A methionine on one of the target's β-strands lies at the centre of this binding site, with side chains from all three CDR loops of a nanobody (VHH) gathered around it. The target is a bacterial PqqD family protein.

Target sequence: MYRKNPRVLETDLAHELILLDPGTGEMFSLNETGRRVWRALPADSAIALARELEAALEVDLETAERDVRALLHRLRASDLIQAE

Starting nanobody sequence: QVQLVESGGGMVQPGGSLRLSCAASGFTSGILFDAWVRRAPGKGPEWVSTINVITGITYYADSVKGRFTISRDNAKNTLYLQMNSLKPEDTALYYCARYVFRGLDAISKPLVYWGQGTQVTVSS

The two are predicted to dock like this:
């Protein structure tokens, strides 16, 4: 189970999503792929998110799952999401 | 050549006010956020406030909400911090920063440009 850290502030732009952590002042940019994953939260698993990307971006499931797991790892490391 | 220059610091008594300025030059267009960050004696950097240069949306640290106001004059390309109801714990070197996003990855961090800082001292 992955969910957004509720303290994170969002600014949605045409091609990017900007995340701001008000506790640290750190900012991050998510490209269209990252924005799509973020908007799909909360999610039960990385594979559930990967299936959404597979359909939306016409990439194979194995590539989507690898990319989603890498993204989720970075989001969690930056305290932008919570994992259960 | 990019440049950020702060001004407006000084000494004030508790309860007083100051307005800091940061003049920006040499930056190209793009996704830009301007911020104030302060460093108190013996402490690490503390984020104070951020403004989206394009949309004008503002964000504040809890420690300054209701007392500080971030703003911009787009025509002058100048960032401001209005500081009211100043407290001794606001004493710090105040830096302006500009965040420039150029990420190609699914998640990326910005390039950050810093000014030289302006000192604010609040003491009785």
């Amino acid at each position: 189970m992955y969910r957004k850290n509720p303290r994170v502030l969002e600014t949605d732009l045409a091609h990017e999503l900007i995340l701001l952590d008000p506790g640290t002042g750190e900012m991050f940019s998510l490209n269209e792929t990252g924005r799509r994953v973020w908007r799909a939260l909360p999610a039960d698993s990385a594979i559930a998110l990967a299936r959404e990307l597979e359909a939306a971006l016409e990439v194979d499931l194995e590539t989507a799952e690898r990319d989603v797991r890498a993204l989720l790892h970075r989001l969690r490391a930056s305290d932008l999401i919570q994992a259960e | 050549q990019v440049q950020l220059v702060e001004s407006g610091g000084g000494m004030v008594q508790p309860g007083g006010s100051l307005r800091l300025s940061c003049a920006a030059s040499g930056f190209t267009s793009g996704i830009l956020f301007d911020a104030w960050v302060r460093r108190a004696p013996g402490k690490g950097p503390e984020w104070v406030s951020t403004i989206n240069v394009i949309t004008g949306i503002t964000y504040y640290a809890d420690s300054v909400k209701g007392r500080f106001t971030i703003s911009r004059d787009n025509a002058k390309n100048t960032l401001y911090l209005q500081m009211n109801s100043l407290k001794p714990e606001d004493t710090a070197l105040y830096y302006c920063a500009r965040y420039v996003f150029r990420g190609l990855d699914a998640i990326s961090k910005p390039l950050v440009y810093w000014g030289q800082g302006t000192q604010v001292t609040v003491s009785s």

All structures here are computational predictions, and every outcome is scored at the modelled interface rather than measured. Residues are numbered sequentially along each chain, without an antibody numbering scheme.

The central methionine is target M27, and the binder residues around it are F33, T50, Y99 and F101. On the same sheet, binder Y59 rests against target L9 and L20 and hydrogen-bonds to T11, while W47 of the binder's framework covers target L20, P22 and G25. CDR3 pairs its backbone with target S29 and N31 and reaches a hydrophobic patch between strand and helix. This starting design is the first running best, and each candidate is made from the running best of the moment.

The first candidate, K109Y in CDR3, scores far below the start. The lysine lies against target F28, and with tyrosine there is no reliable model of the complex. Pairing two aromatic rings looks attractive, but a rigid ring may not fit where a flexible chain does.

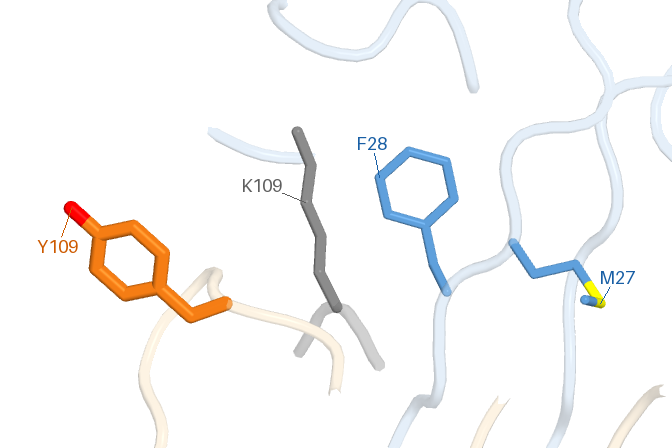
K109Y is laid onto the earlier design's pose, with the old side chain in gray, the new one in orange and target M27 and F28 in blue. Each close-up shows one of several predicted models, with close polar atoms joined by dashes; a bond that most other predictions lack is treated as absent in the text.

In CDR2, N52W is predicted to be very harmful. Asparagine only grazes target T11 and L13, and the tryptophan variant cannot be placed with confidence. A light contact need not mean that there is room for the largest side chain.

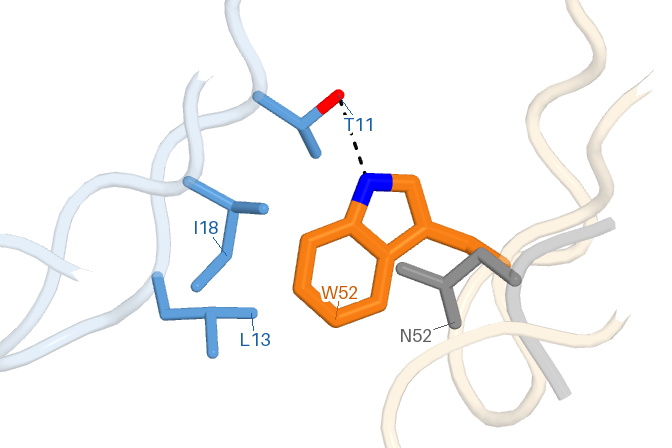
N52W is shown beside target T11, L13 and I18.

F101Y, in CDR3, also scores far below the running best. The phenylalanine sits on target I18, M27, F28 and S29, and adding a hydroxyl leaves the binding pose uncertain. A likely reason is the cost of burying a polar group on this largely nonpolar surface.

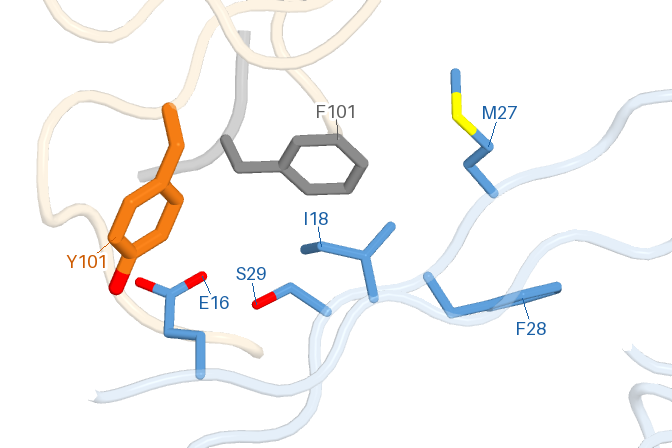
F101Y is overlaid on the earlier design's pose, with target E16, I18, M27, F28 and S29.

At the same position, F101L is predicted to be harmful. Leucine keeps the hydrophobic character, yet no dependable pose emerges. Taken with the tyrosine result, this suggests that the surface around target I18 and M27 prefers a broad, flat and wholly nonpolar ring.

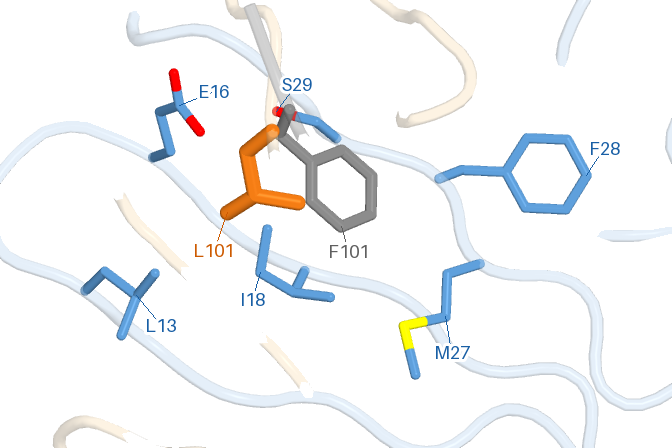
F101L appears among target L13, E16, I18, M27, F28 and S29.

The CDR1 mutation I31Y scores below the running best. Isoleucine leans on the target loop residues L13 and E16, whereas tyrosine gives no trustworthy arrangement to inspect. A compact aliphatic group may fit this loop better than a long ring.

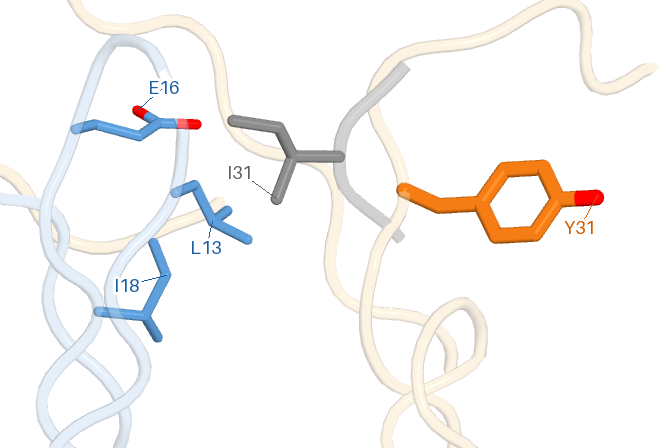
I31Y is drawn with target L13, E16 and I18.

Back in CDR3, A106F is predicted to be harmful. The alanine makes a backbone-to-backbone hydrogen bond with target N31 and touches the target helix at L71. The phenylalanine variant has no well-defined pose, perhaps because a residue held so close by its backbone has little space for a ring.

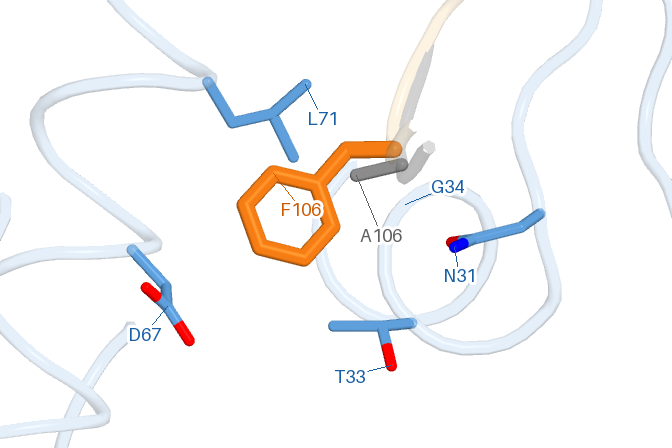
A106F is shown with target N31, T33, G34, D67 and L71.

Going smaller with A106G likewise scores below the running best, again without a reliable pose. Glycine removes the methyl group next to target L71 and makes the backbone more flexible. With both directions disfavored, alanine appears well matched to the space.

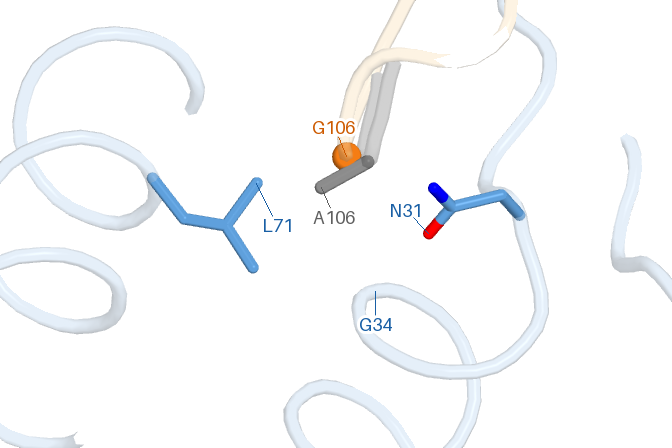
A106G is seen next to target N31, G34 and L71.

Y99M, near the beginning of CDR3, is predicted to be strongly harmful. The tyrosine presses against target M27, and with methionine the model no longer settles on a binding mode. The replacement is hydrophobic but flexible, so it may offer target M27 a less definite surface.

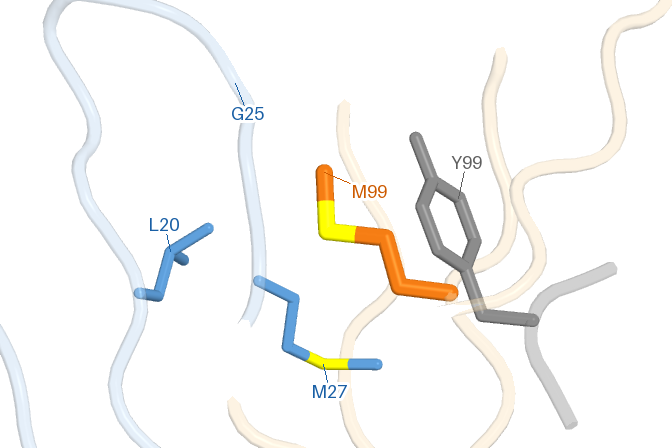
Y99M is pictured with target L20, G25 and M27.

The CDR3 candidate I107W scores below the running best. Isoleucine nestles among target F28, L30, L71, R74 and L75, and its backbone hydrogen-bonds to R74. Tryptophan leaves the complex poorly determined and is plausibly too bulky for this hollow between strand and helix.

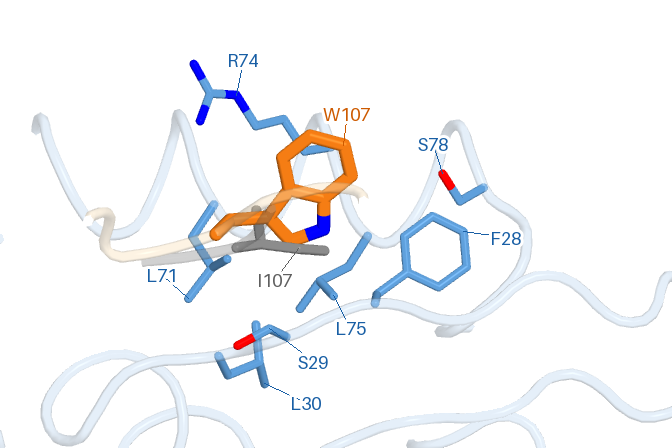
I107W is shown amid target F28, S29, L30, L71, R74, L75 and S78.

Returning to CDR2, N52L scores above the start and becomes the running best. Like asparagine, leucine only brushes target T11 and L13, so the contacts do not explain the gain. A modest nonpolar side chain may suit the neighborhood of target L13 while avoiding the bulk of tryptophan.

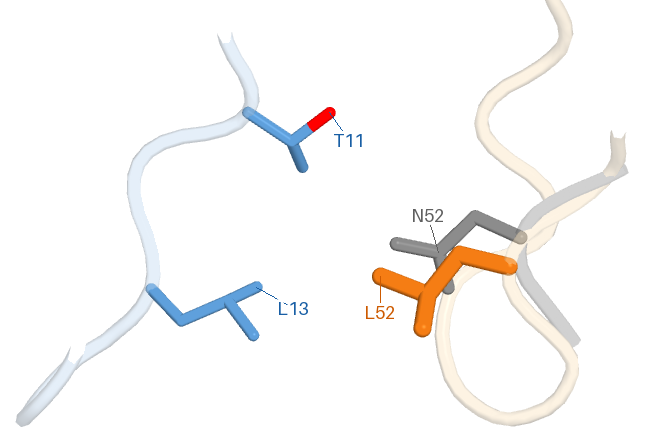
N52L appears beside target T11 and L13.

L104R, in CDR3, is predicted to be helpful and is carried forward with N52L. Both leucine and arginine hydrogen-bond to target N31 through the backbone, and no new contact appears. Arginine may simply suit an exposed position better, or complement the target's net negative charge from a distance.

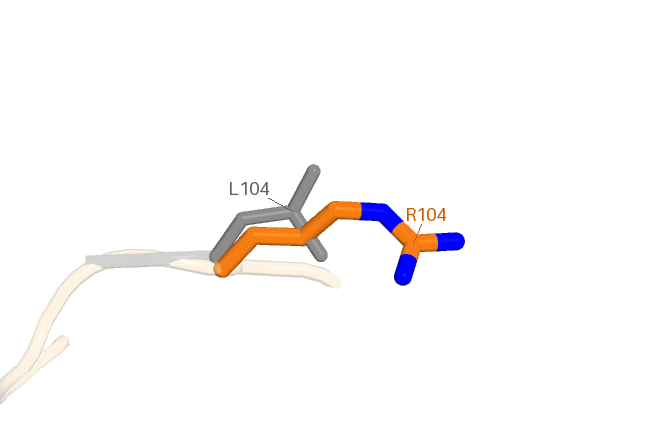
L104R is shown alone, with no target residue close enough to be drawn.

Further along CDR3, S108A scores below this new running best. The backbone hydrogen bond with target S29 survives, so the contacts offer no clear cause. The serine hydroxyl might help to shape the loop or interact favorably with water.

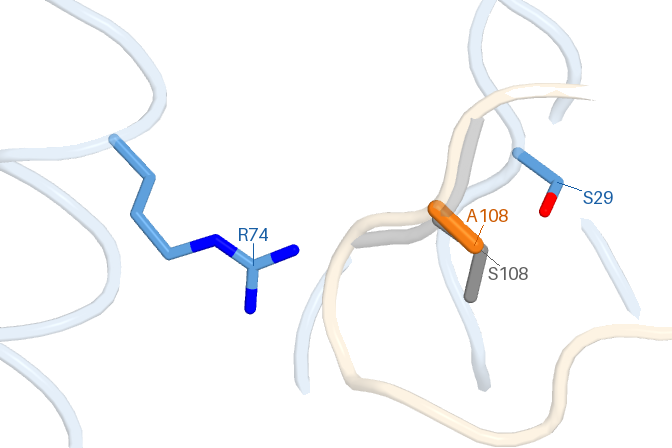
S108A is drawn with target S29 and R74.

S108R is predicted to be very harmful. Arginine keeps the backbone pairing with target S29, adds packing and another hydrogen bond there, and forms a salt bridge with target E16. Elsewhere, however, binder F33 loses a contact with target T11, binder D105 loses its backbone hydrogen bond to target N31, and binder A106 parts from target L71. Accommodating the long side chain seems to shift the interface, at a cost greater than the local gain.

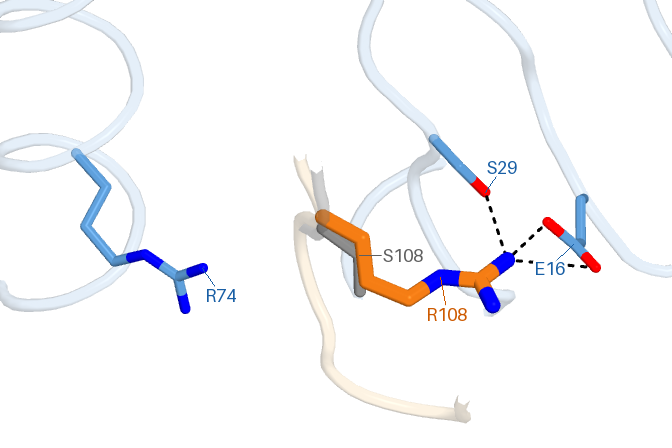
S108R is shown with target E16, S29 and R74.

The double mutation F101Y/S108A scores far below the running best. It alters both the ring over target M27 and the residue paired with target S29, and no credible pose results. Each mutation is unfavorable alone, and there is no sign that either compensates for the other.

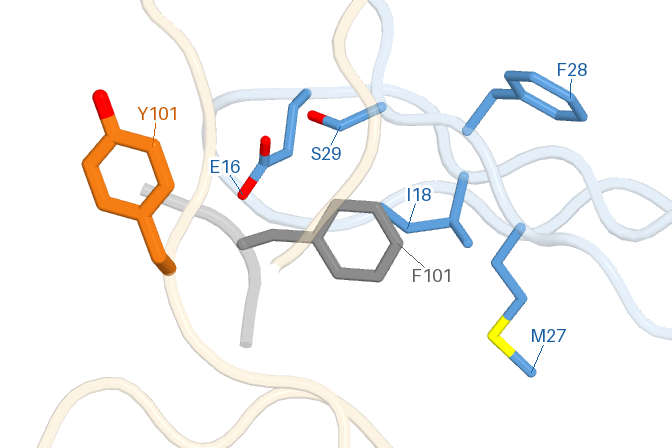
The F101Y mutation of this pair is shown with target E16, I18, M27, F28 and S29.

I107W, now in the presence of N52L/L104R, is predicted to be strongly harmful. This time there is a pose to read. Tryptophan still meets target F28, L30, L71 and R74, but the contact with L75 and the backbone hydrogen bond to R74 are gone, and binder A106 comes away from target L71. The large ring probably cannot seat as isoleucine does and displaces the adjoining loop.

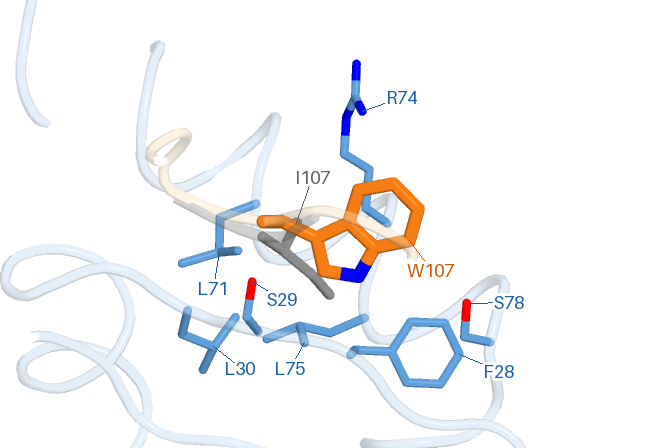
I107W is viewed against target F28, S29, L30, L71, R74, L75 and S78.

I107L is predicted to be harmless, scoring about level with the running best, which keeps its isoleucine. Leucine gives up target L71 but retains F28, L30, R74 and L75, along with the backbone hydrogen bond. Size and aliphatic character appear to matter more here than the exact branching.

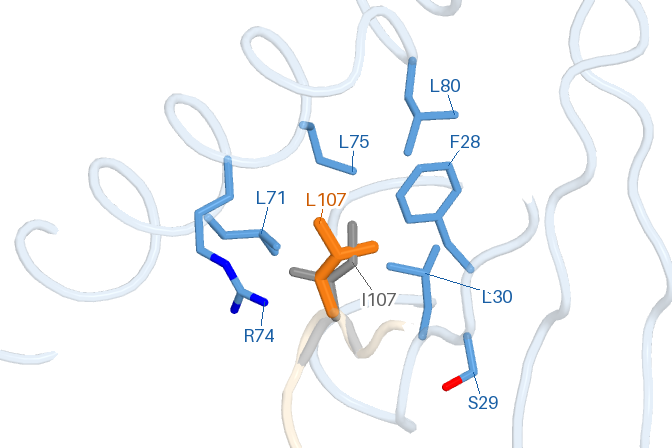
I107L sits among target F28, S29, L30, L71, R74, L75 and L80.

The binder mutations S29F/R104E, in CDR1 and CDR3, together score below the running best. Binder position 29 has no persistent contact with the target before or after, and glutamate at 104 preserves the backbone hydrogen bond to target N31, so the contacts leave the result unexplained. A negative charge near an acidic target could be responsible, but so could an effect of phenylalanine on CDR1.

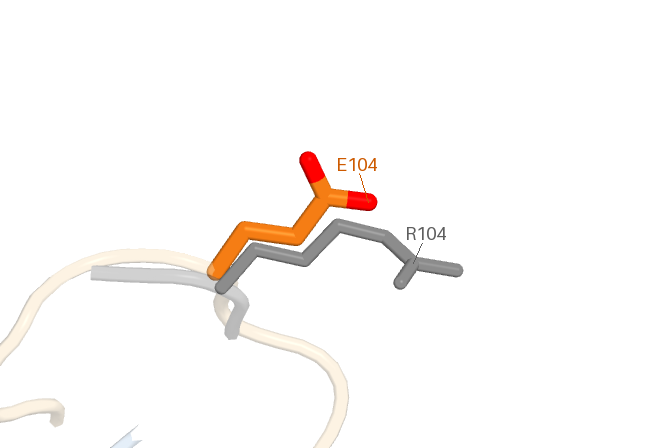
The R104E mutation of this pair is shown, with no target residue near enough to draw.

Y99L/K109P, both in CDR3, is predicted to be helpful and becomes the running best. In the preceding best, binder Y99 touches target M27 and hydrogen-bonds to the backbone of target G25, and leucine keeps only the M27 contact. Proline trades the lysine's packing against target F28 for glancing contacts with M27, F28 and R74. The gain therefore has no obvious source in the contacts. Proline may stiffen the loop, and branched leucine may fit where methionine does not, but neither mutation is tested alone and the credit belongs to the pair.

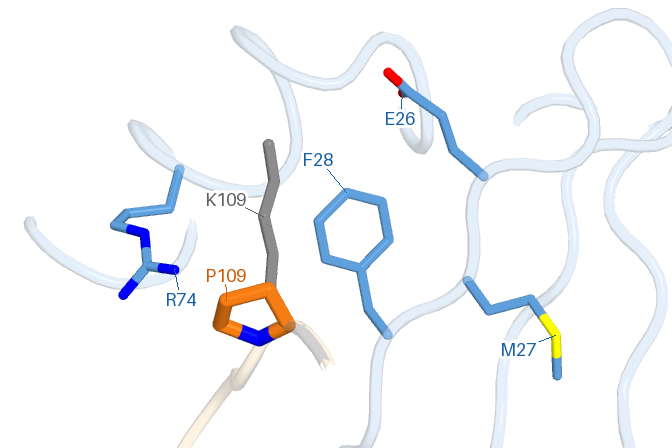
The K109P mutation of this pair is shown with target E26, M27, F28 and R74.

The best design overall carries N52L/Y99L/L104R/K109P. It scores far above the start, and its interface is predicted with confidence.

Final nanobody sequence: QVQLVESGGGMVQPGGSLRLSCAASGFTSGILFDAWVRRAPGKGPEWVSTILVITGITYYADSVKGRFTISRDNAKNTLYLQMNSLKPEDTALYYCARLVFRGRDAISPPLVYWGQGTQVTVSS

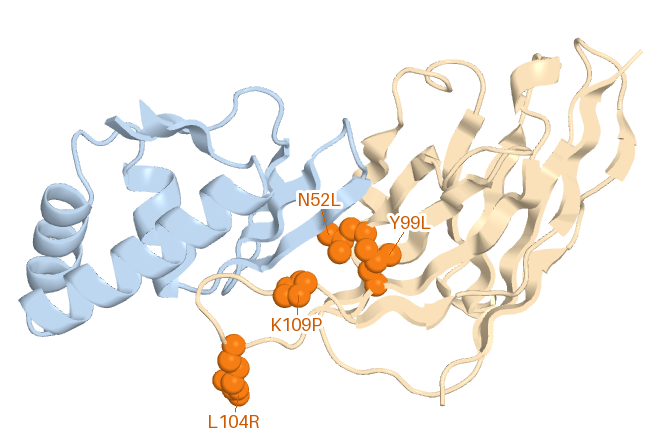
The whole final complex is shown with the target in pale blue, the binder in pale orange and the side chains that differ from the start as orange spheres.

For this target, the predictions favor a closely fitted, largely hydrophobic cover over M27 and its neighbors on the sheet. On the binder, that means phenylalanine at 101 and a compact isoleucine at 31, supported by F33, W47, T50 and Y59, which are not varied in this series. Binder residues 104 to 108 hold target S29, N31 and R74 through backbone hydrogen bonds. Within that stretch, the favored side chains are alanine at 106, isoleucine or leucine at 107 to fill the hollow beside the helix, and serine at 108. Around this core, the predictions prefer leucine at 52, arginine at 104, and leucine at 99 together with proline at 109.

They disfavor large aromatic replacements at binder positions 31, 52, 106, 107 and 109, as well as tyrosine or leucine at 101, methionine at 99, glycine at 106, and alanine or arginine at 108. Even a new salt bridge is predicted to be a poor trade when it comes with the loss of existing packing and backbone hydrogen bonding.